Researcher: An arginine stands out at this site, on a target strand right after a histidine. The target is a HIRAN domain-containing protein from Micrococcales, possibly just one domain of it, and the binder is a nanobody.

Target sequence: MTTRTRVKGSAYAVSDAERARYGGREHLLIAEPDNEADPSAVAAYGKGHRVGYLSTARAASLAPLLAQLPGDAFRVTGSSTTSSTIVLWVDVPKVEPLRRFVRSSA

Starting nanobody: QVQLQESGGGLVQPGGSLRLSCAASGSPLRYYDTGWYRQPPGKQREWVATIISGGKLLYADSVKGRFAISRDNAKNTVYLQMNDLKPEDTAVYYCNANSRSSNSWGQGTQVTVSS

Predicted structure:
């Protein structure tokens, strides 16, 4: 039903200290259709703060489907791993199950 | 650089309401994710609500349906309307304005919910 994916694109805005503080077991995914650099961008938020983005490829496949769901934000399970830095992960819906869910909710 | 000042805290009975204000100077809040956080006695600061710079509203589960965050761009102020207050809402409430380049906090306003 879900696949674990890395939260990316946080090098300038989010430190390891911020990832430790705002990362957790729950994140919100929020599409950014007004993002001029990438209108399919999907941001991840933890405890009210932006902690990064889904990869371009993942966001492109998910954003159109998430846009068909009710609500402004999409709750997902989060986790983290630590090696040389803190990496945040989110469990995102797989595309085919999500597509079926969106059709059954229309 | 944005400067933040909270107001509107006080003592209220359970079931009551308060509106908190976070007035900003130095930069327009429409360019920031602006949020409310609270620190209950003896506990760590916890997130309450955020208005994203684009206007989307996010709420912690514990306050959904009772609290409403809003922004008045003309007054450069973010509000937290708190309804149906409970003793567990007792905390110092802090305003935060966050962008890719900056992260500013107010000094906090005390909210006490007690019978």

Modeller: That arginine is R50, which forms a salt bridge with the nanobody's D33. Numbering runs sequentially along each chain, with no antibody scheme. Nothing here is measured: every structure is computed, and each effect is judged from the predicted interface.

Researcher: Take L58H, in CDR2. The leucine rests against the target's L28, I30 and Y45.

Modeller: That variant is a much poorer predicted binder than the start. It has no reliable pose, but a polar ring probably suits this greasy patch badly.

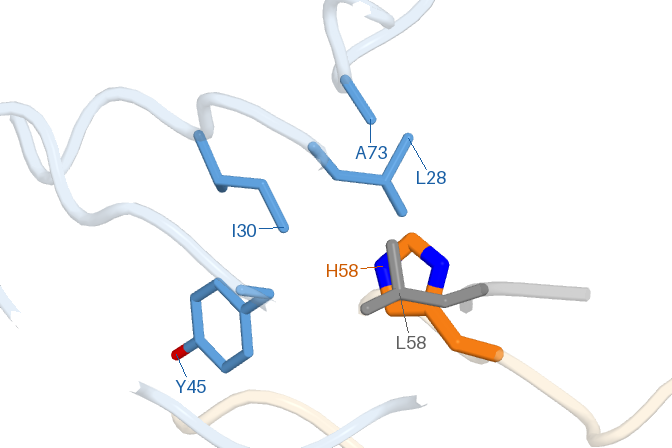
L58H near the target's L28, I30 and Y45, with the old side chain gray, the new one orange and target residues blue. Here and below, any dashes link polar atoms that lie close in one sampled model; the text counts only contacts that most of the models share.

Researcher: What about L57Y with R100F? L57 has no steady contact, while R100, in CDR3, grazes the target's Y12, A13, R50 and Y53.

Modeller: The pair gives a poorer predicted binder. With no dependable pose, I can't assign the loss to either substitution.

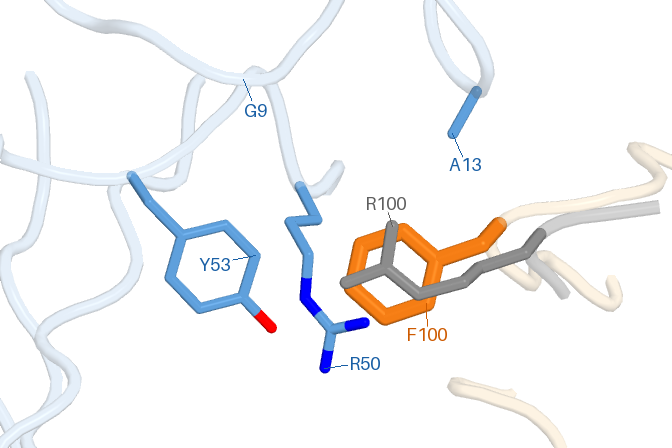
R100F with the target's A13, R50 and Y53.

Researcher: And D33H, in CDR1? Besides its salt bridge, the aspartate hydrogen-bonds to the target's Y45.

Modeller: It is a far poorer predicted binder, and its placement is uncertain. Histidine lacks the negative charge that pairs with the target's R50, which plausibly explains the drop.

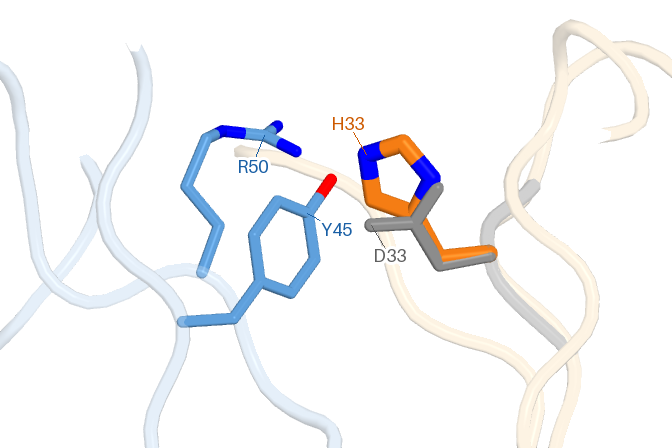
D33H, laid onto the earlier design's pose, with the target's Y45 and R50.

Researcher: L58W puts tryptophan where leucine meets the target's L28, I30 and Y45. How does that fare?

Modeller: A poorer predicted binder results, again without a trustworthy pose. Tryptophan is hydrophobic, so greasiness alone seems insufficient. Both rings may fit less well than a compact, branched chain.

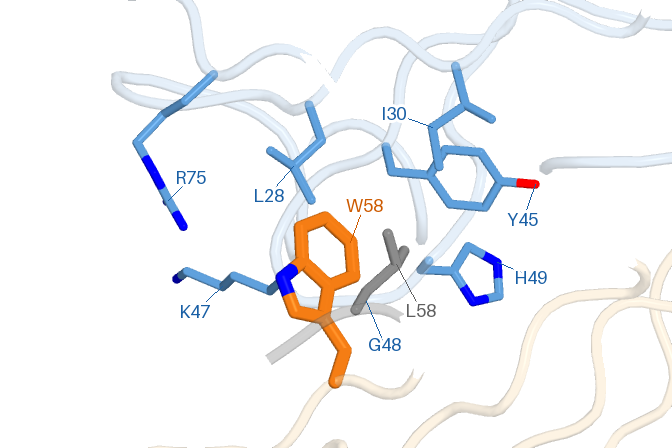
L58W with the target's L28, I30 and Y45.

Researcher: What does N98Q do in CDR3? The asparagine lies against the target's H49.

Modeller: It makes a better predicted binder and becomes the current lead. Q98 hydrogen-bonds to the target's H49 and R50 backbone, and packs against both residues. The nanobody's S99 backbone also gains a bond to R50, and its N103 engages the target's A13. The extra methylene probably brings the amide within reach of its partners, helping the loop settle.

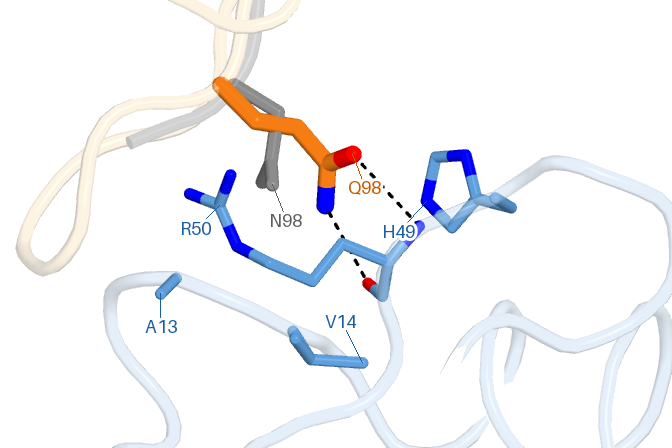
N98Q, with the old binder laid onto the new pose, beside the target's A13, H49 and R50.

Researcher: Consider D33E with S101L. D33 holds the target's Y45 and R50, and S101 only brushes its Y12 and A13.

Modeller: Against the current lead, this is a much poorer predicted binder, with no convincing pose. Glutamate keeps the charge, so aspartate's shorter reach may matter, but the leucine could also be responsible.

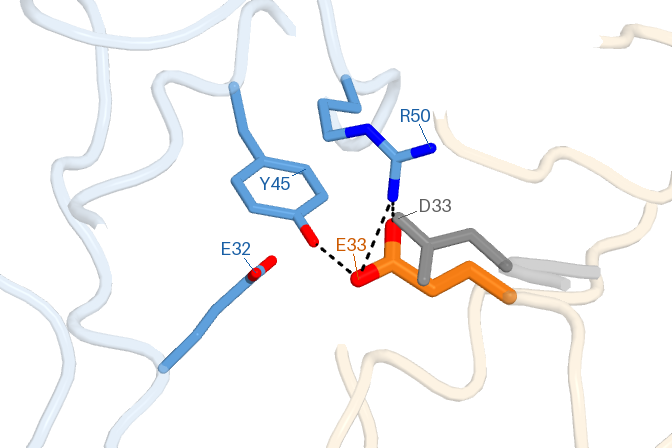
D33E with the target's E32, Y45 and R50.

Researcher: And N103S? This CDR3 asparagine packs on the target's A13 and hydrogen-bonds to its backbone and to E18.

Modeller: The variant is about as good a predicted binder, so the current lead stays. Serine only skims the target's Y12, A13 and E18, suggesting that the lost bonds add little. Exposed polar groups can often bond to water just as well.

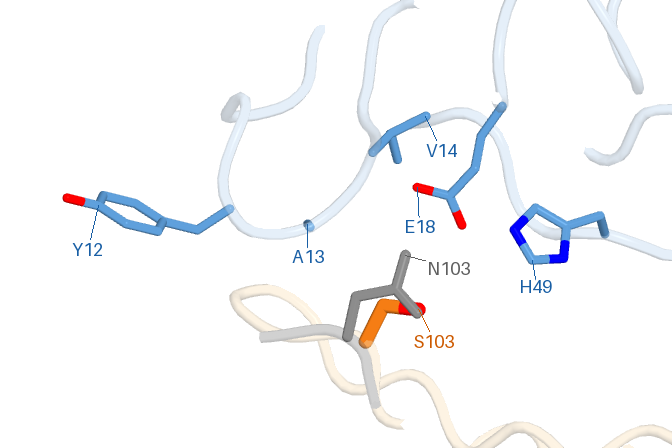
N103S with the target's Y12, A13 and E18.

Researcher: How about I52T with S53R, in CDR2? I52 leans on the target's Y45, and S53 has no regular partner.

Modeller: Together they yield a better predicted binder, and both carry forward. T52 still meets Y45, while the new arginine packs against the target's E32. The nanobody's K56 loses contact with the target's I30, and its D33 now lies near E32, a like charge. Arginine may offset that cluster of acids, though neither substitution can be credited alone.

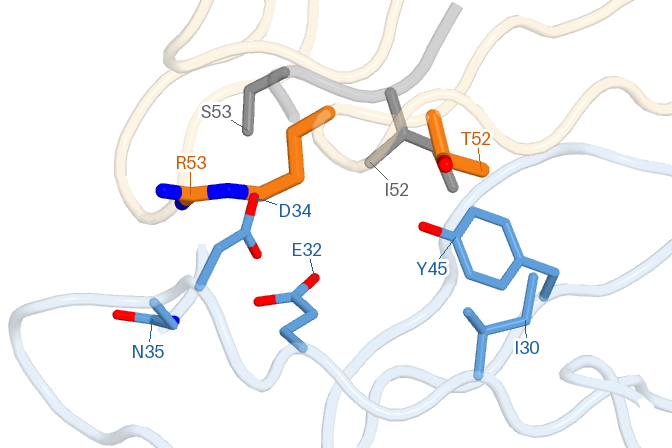
I52T and S53R with the target's E32, N35 and Y45.

Researcher: S99G with S102M? S99 bonds through its backbone to the target's R50, and S102 grazes the target's A13.

Modeller: This is a poorer predicted binder than the current lead. G99 loses that bond and just brushes the target's Y12, while M102 finds no steady partner. The nanobody's R53 leaves E32 and approaches the target's positive R50. Glycine may loosen the loop, but methionine's share is unknown.

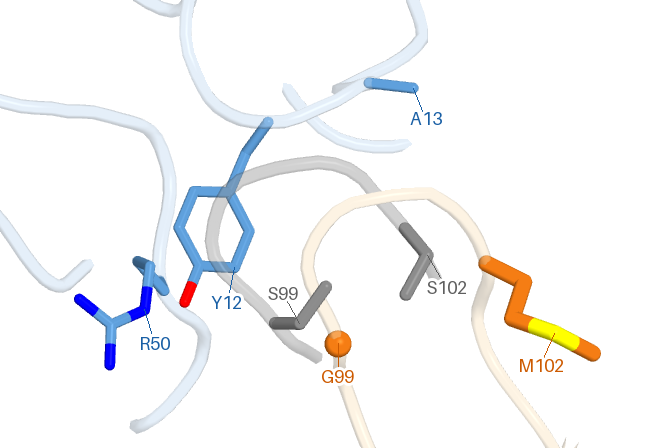
S99G and S102M with the target's Y12, A13 and R50.

Researcher: What of R100P? In the current lead, R100 hydrogen-bonds to the target's Y12 and packs on Y12 and Y53.

Modeller: Proline makes it a poorer predicted binder. It keeps contact with Y12 and adds a backbone bond to the target's A13, but loses Y53. The nanobody's R53 gains a salt bridge to the target's E32 and a bond to Y12, yet nears R50. Those gains apparently don't cover the repulsion and lost packing.

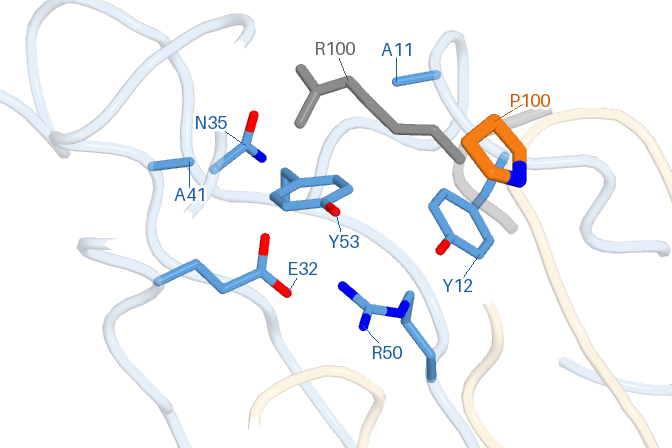
R100P with the target's Y12, R50 and Y53.

Researcher: Then K56I, in CDR2. The lysine lies against the target's D72 and forms a salt bridge with it.

Modeller: The result is a better predicted binder, which takes over as the current lead. Isoleucine packs on both D72 and the target's I30. Covering that hydrophobic side chain is probably worth more than an exposed salt bridge made by a flexible lysine.

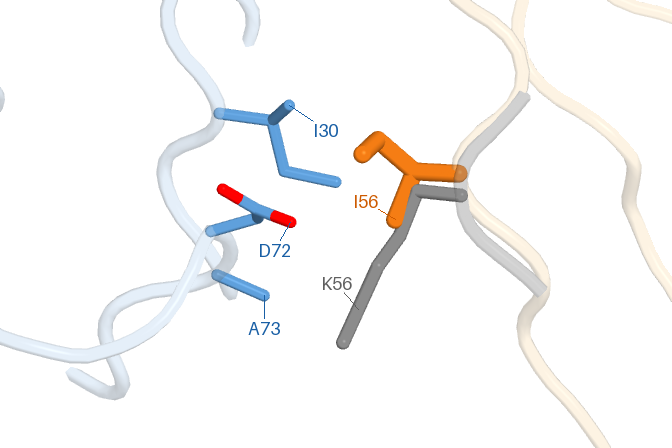
K56I with the target's I30 and D72.

Researcher: And T50N? This CDR2 threonine hydrogen-bonds to the backbone of the target's G48.

Modeller: That one is a poorer predicted binder. Asparagine makes the same bond, so the contacts don't explain the difference.

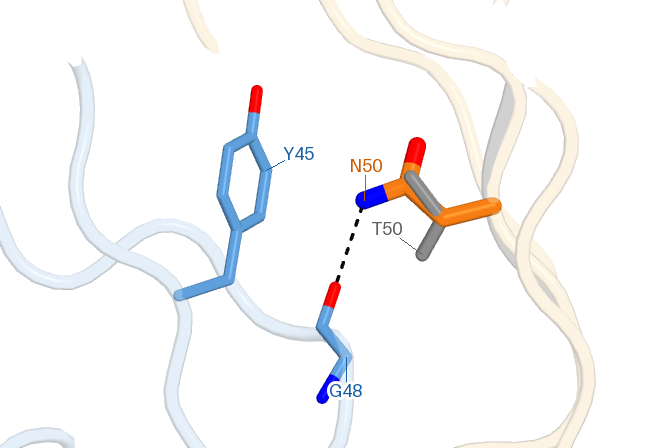
T50N with the target's Y45 and G48.

Researcher: Suppose Q98N comes with R100P. Q98 bonds to and packs on the target's H49 and R50, and R100 now rests on the target's Y53.

Modeller: The combination is a far poorer predicted binder. N98 hardly reaches H49 or R50, and P100 trades Y53 for the target's Y12 and A13. Losing glutamine's bonds probably hurts, although proline may contribute too.

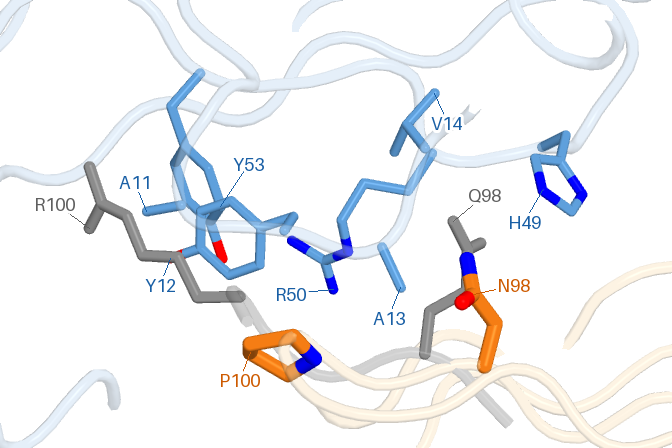
Q98N and R100P with the target's Y12, H49, R50 and Y53.

Researcher: And Q98N with S102G? Q98 has those same partners, while S102 lightly touches the target's Y12 and A13.

Modeller: Here too we get a poorer predicted binder, and the pose shifts. N98 only grazes the target's H49 and R50, and G102 has no lasting contact. The shorter amide is a likely cause, but this pair doesn't isolate it.

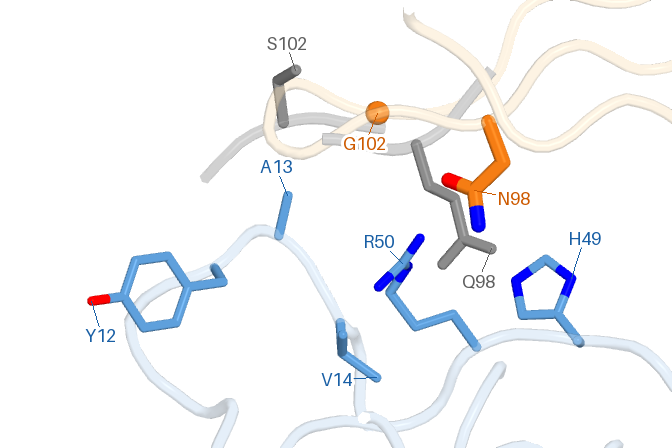
Q98N and S102G with the target's A13, H49 and R50.

Researcher: What about S99Q with S101D? S99 has its backbone bond to the target's R50, and S101 skims the target's S10, Y12 and A13.

Modeller: They produce a poorer predicted binder. The backbone bond and the light contacts all persist, so the interface offers no clear reason.

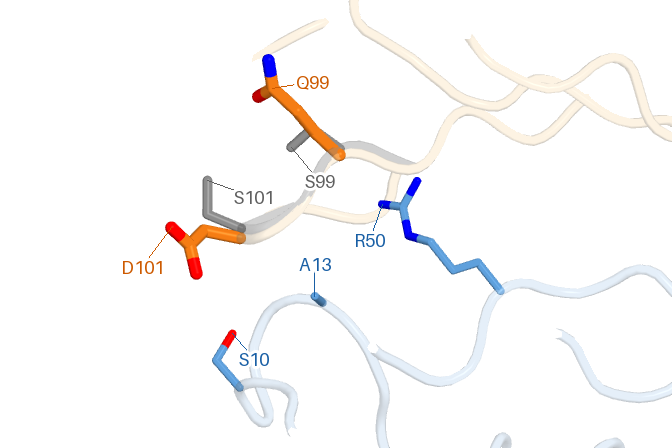
S99Q and S101D with the target's S10, A13 and R50.

Researcher: How does Q98N fare alone, given glutamine's contacts with the target's H49 and R50?

Modeller: It is a much poorer predicted binder. N98 merely brushes H49, the nanobody's S99 loses its bond to the target's R50, and its R53 comes away from E32. This isolates the position and suggests that glutamine's length supports contacts beyond its own.

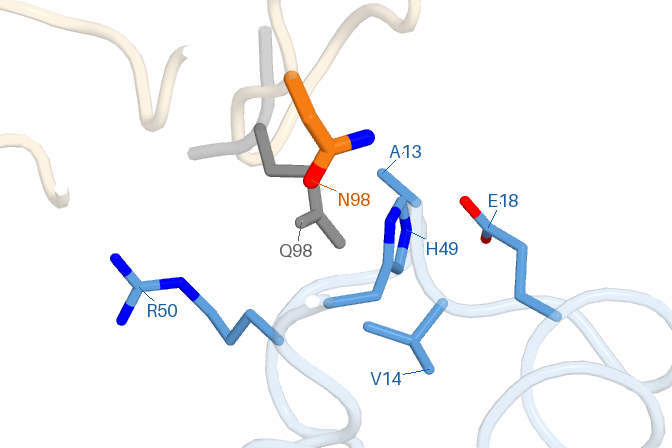
Q98N with the target's H49 and R50.

Researcher: And R100P alone on the current lead, where the arginine packs on the target's Y53?

Modeller: Again the variant is a poorer predicted binder. Proline only grazes the target's Y12 and A13, Q98 loses its bond to the target's H49, and the nanobody's R53 moves from E32 toward R50. Proline may be both too short for Y53 and too restrictive for the loop.

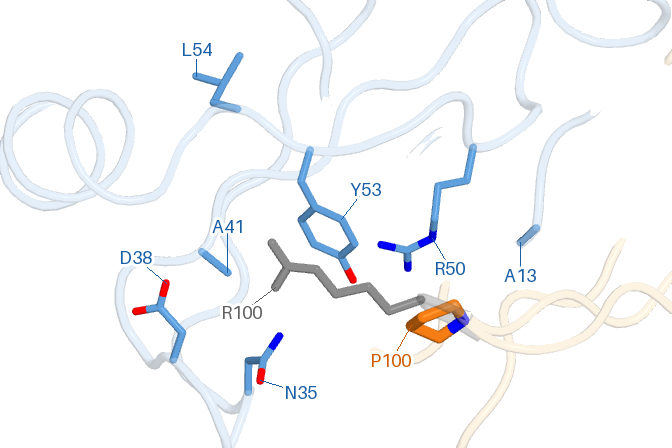
R100P with the target's A13, R50 and Y53.

Researcher: Which design comes out best overall?

Modeller: The one carrying I52T, S53R, K56I and N98Q. It is a far better predicted binder than the start, though its modelled interface is only moderately confident.

Final nanobody: QVQLQESGGGLVQPGGSLRLSCAASGSPLRYYDTGWYRQPPGKQREWVATITRGGILLYADSVKGRFAISRDNAKNTVYLQMNDLKPEDTAVYYCNAQSRSSNSWGQGTQVTVSS

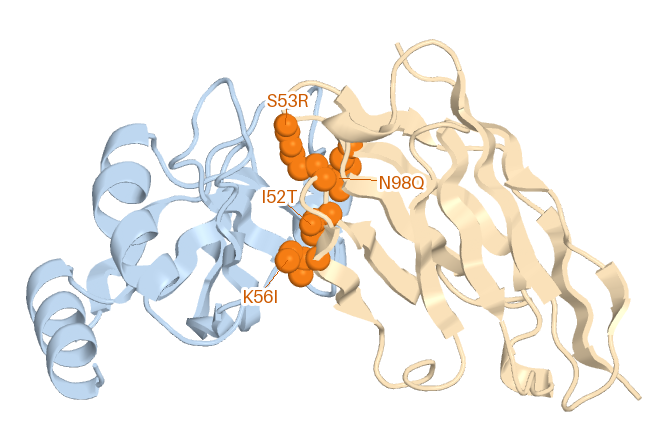
The whole final complex, with the target pale blue, the binder pale orange and the side chains that differ from the start as orange spheres.

Researcher: So what does this target want from a binder?

Modeller: The predictions favor polar partners around the target's H49 and R50: a glutamine at binder position 98, long enough to bond with both, and an aspartate at 33 to meet R50 and Y45. Over the target's L28 and I30 they favor branched hydrophobic chains, leucine at 58 and isoleucine at 56.

They also favor the binder's T52 and R53 as a pair, facing the target's Y45 and E32, threonine at 50 against the G48 backbone, and arginine at 100 on the target's Y53. The framework's Y37 and W47 meet the target's K47 to H49 stretch, though neither is varied here. Position 103 tolerates serine.

They argue against histidine or tryptophan at 58, histidine at 33, asparagine at 50 or 98, and proline at 100. Substitutions at 99, 101 and 102 appear only in pairs, all poorer predicted binders, so the serines there remain the safer choice.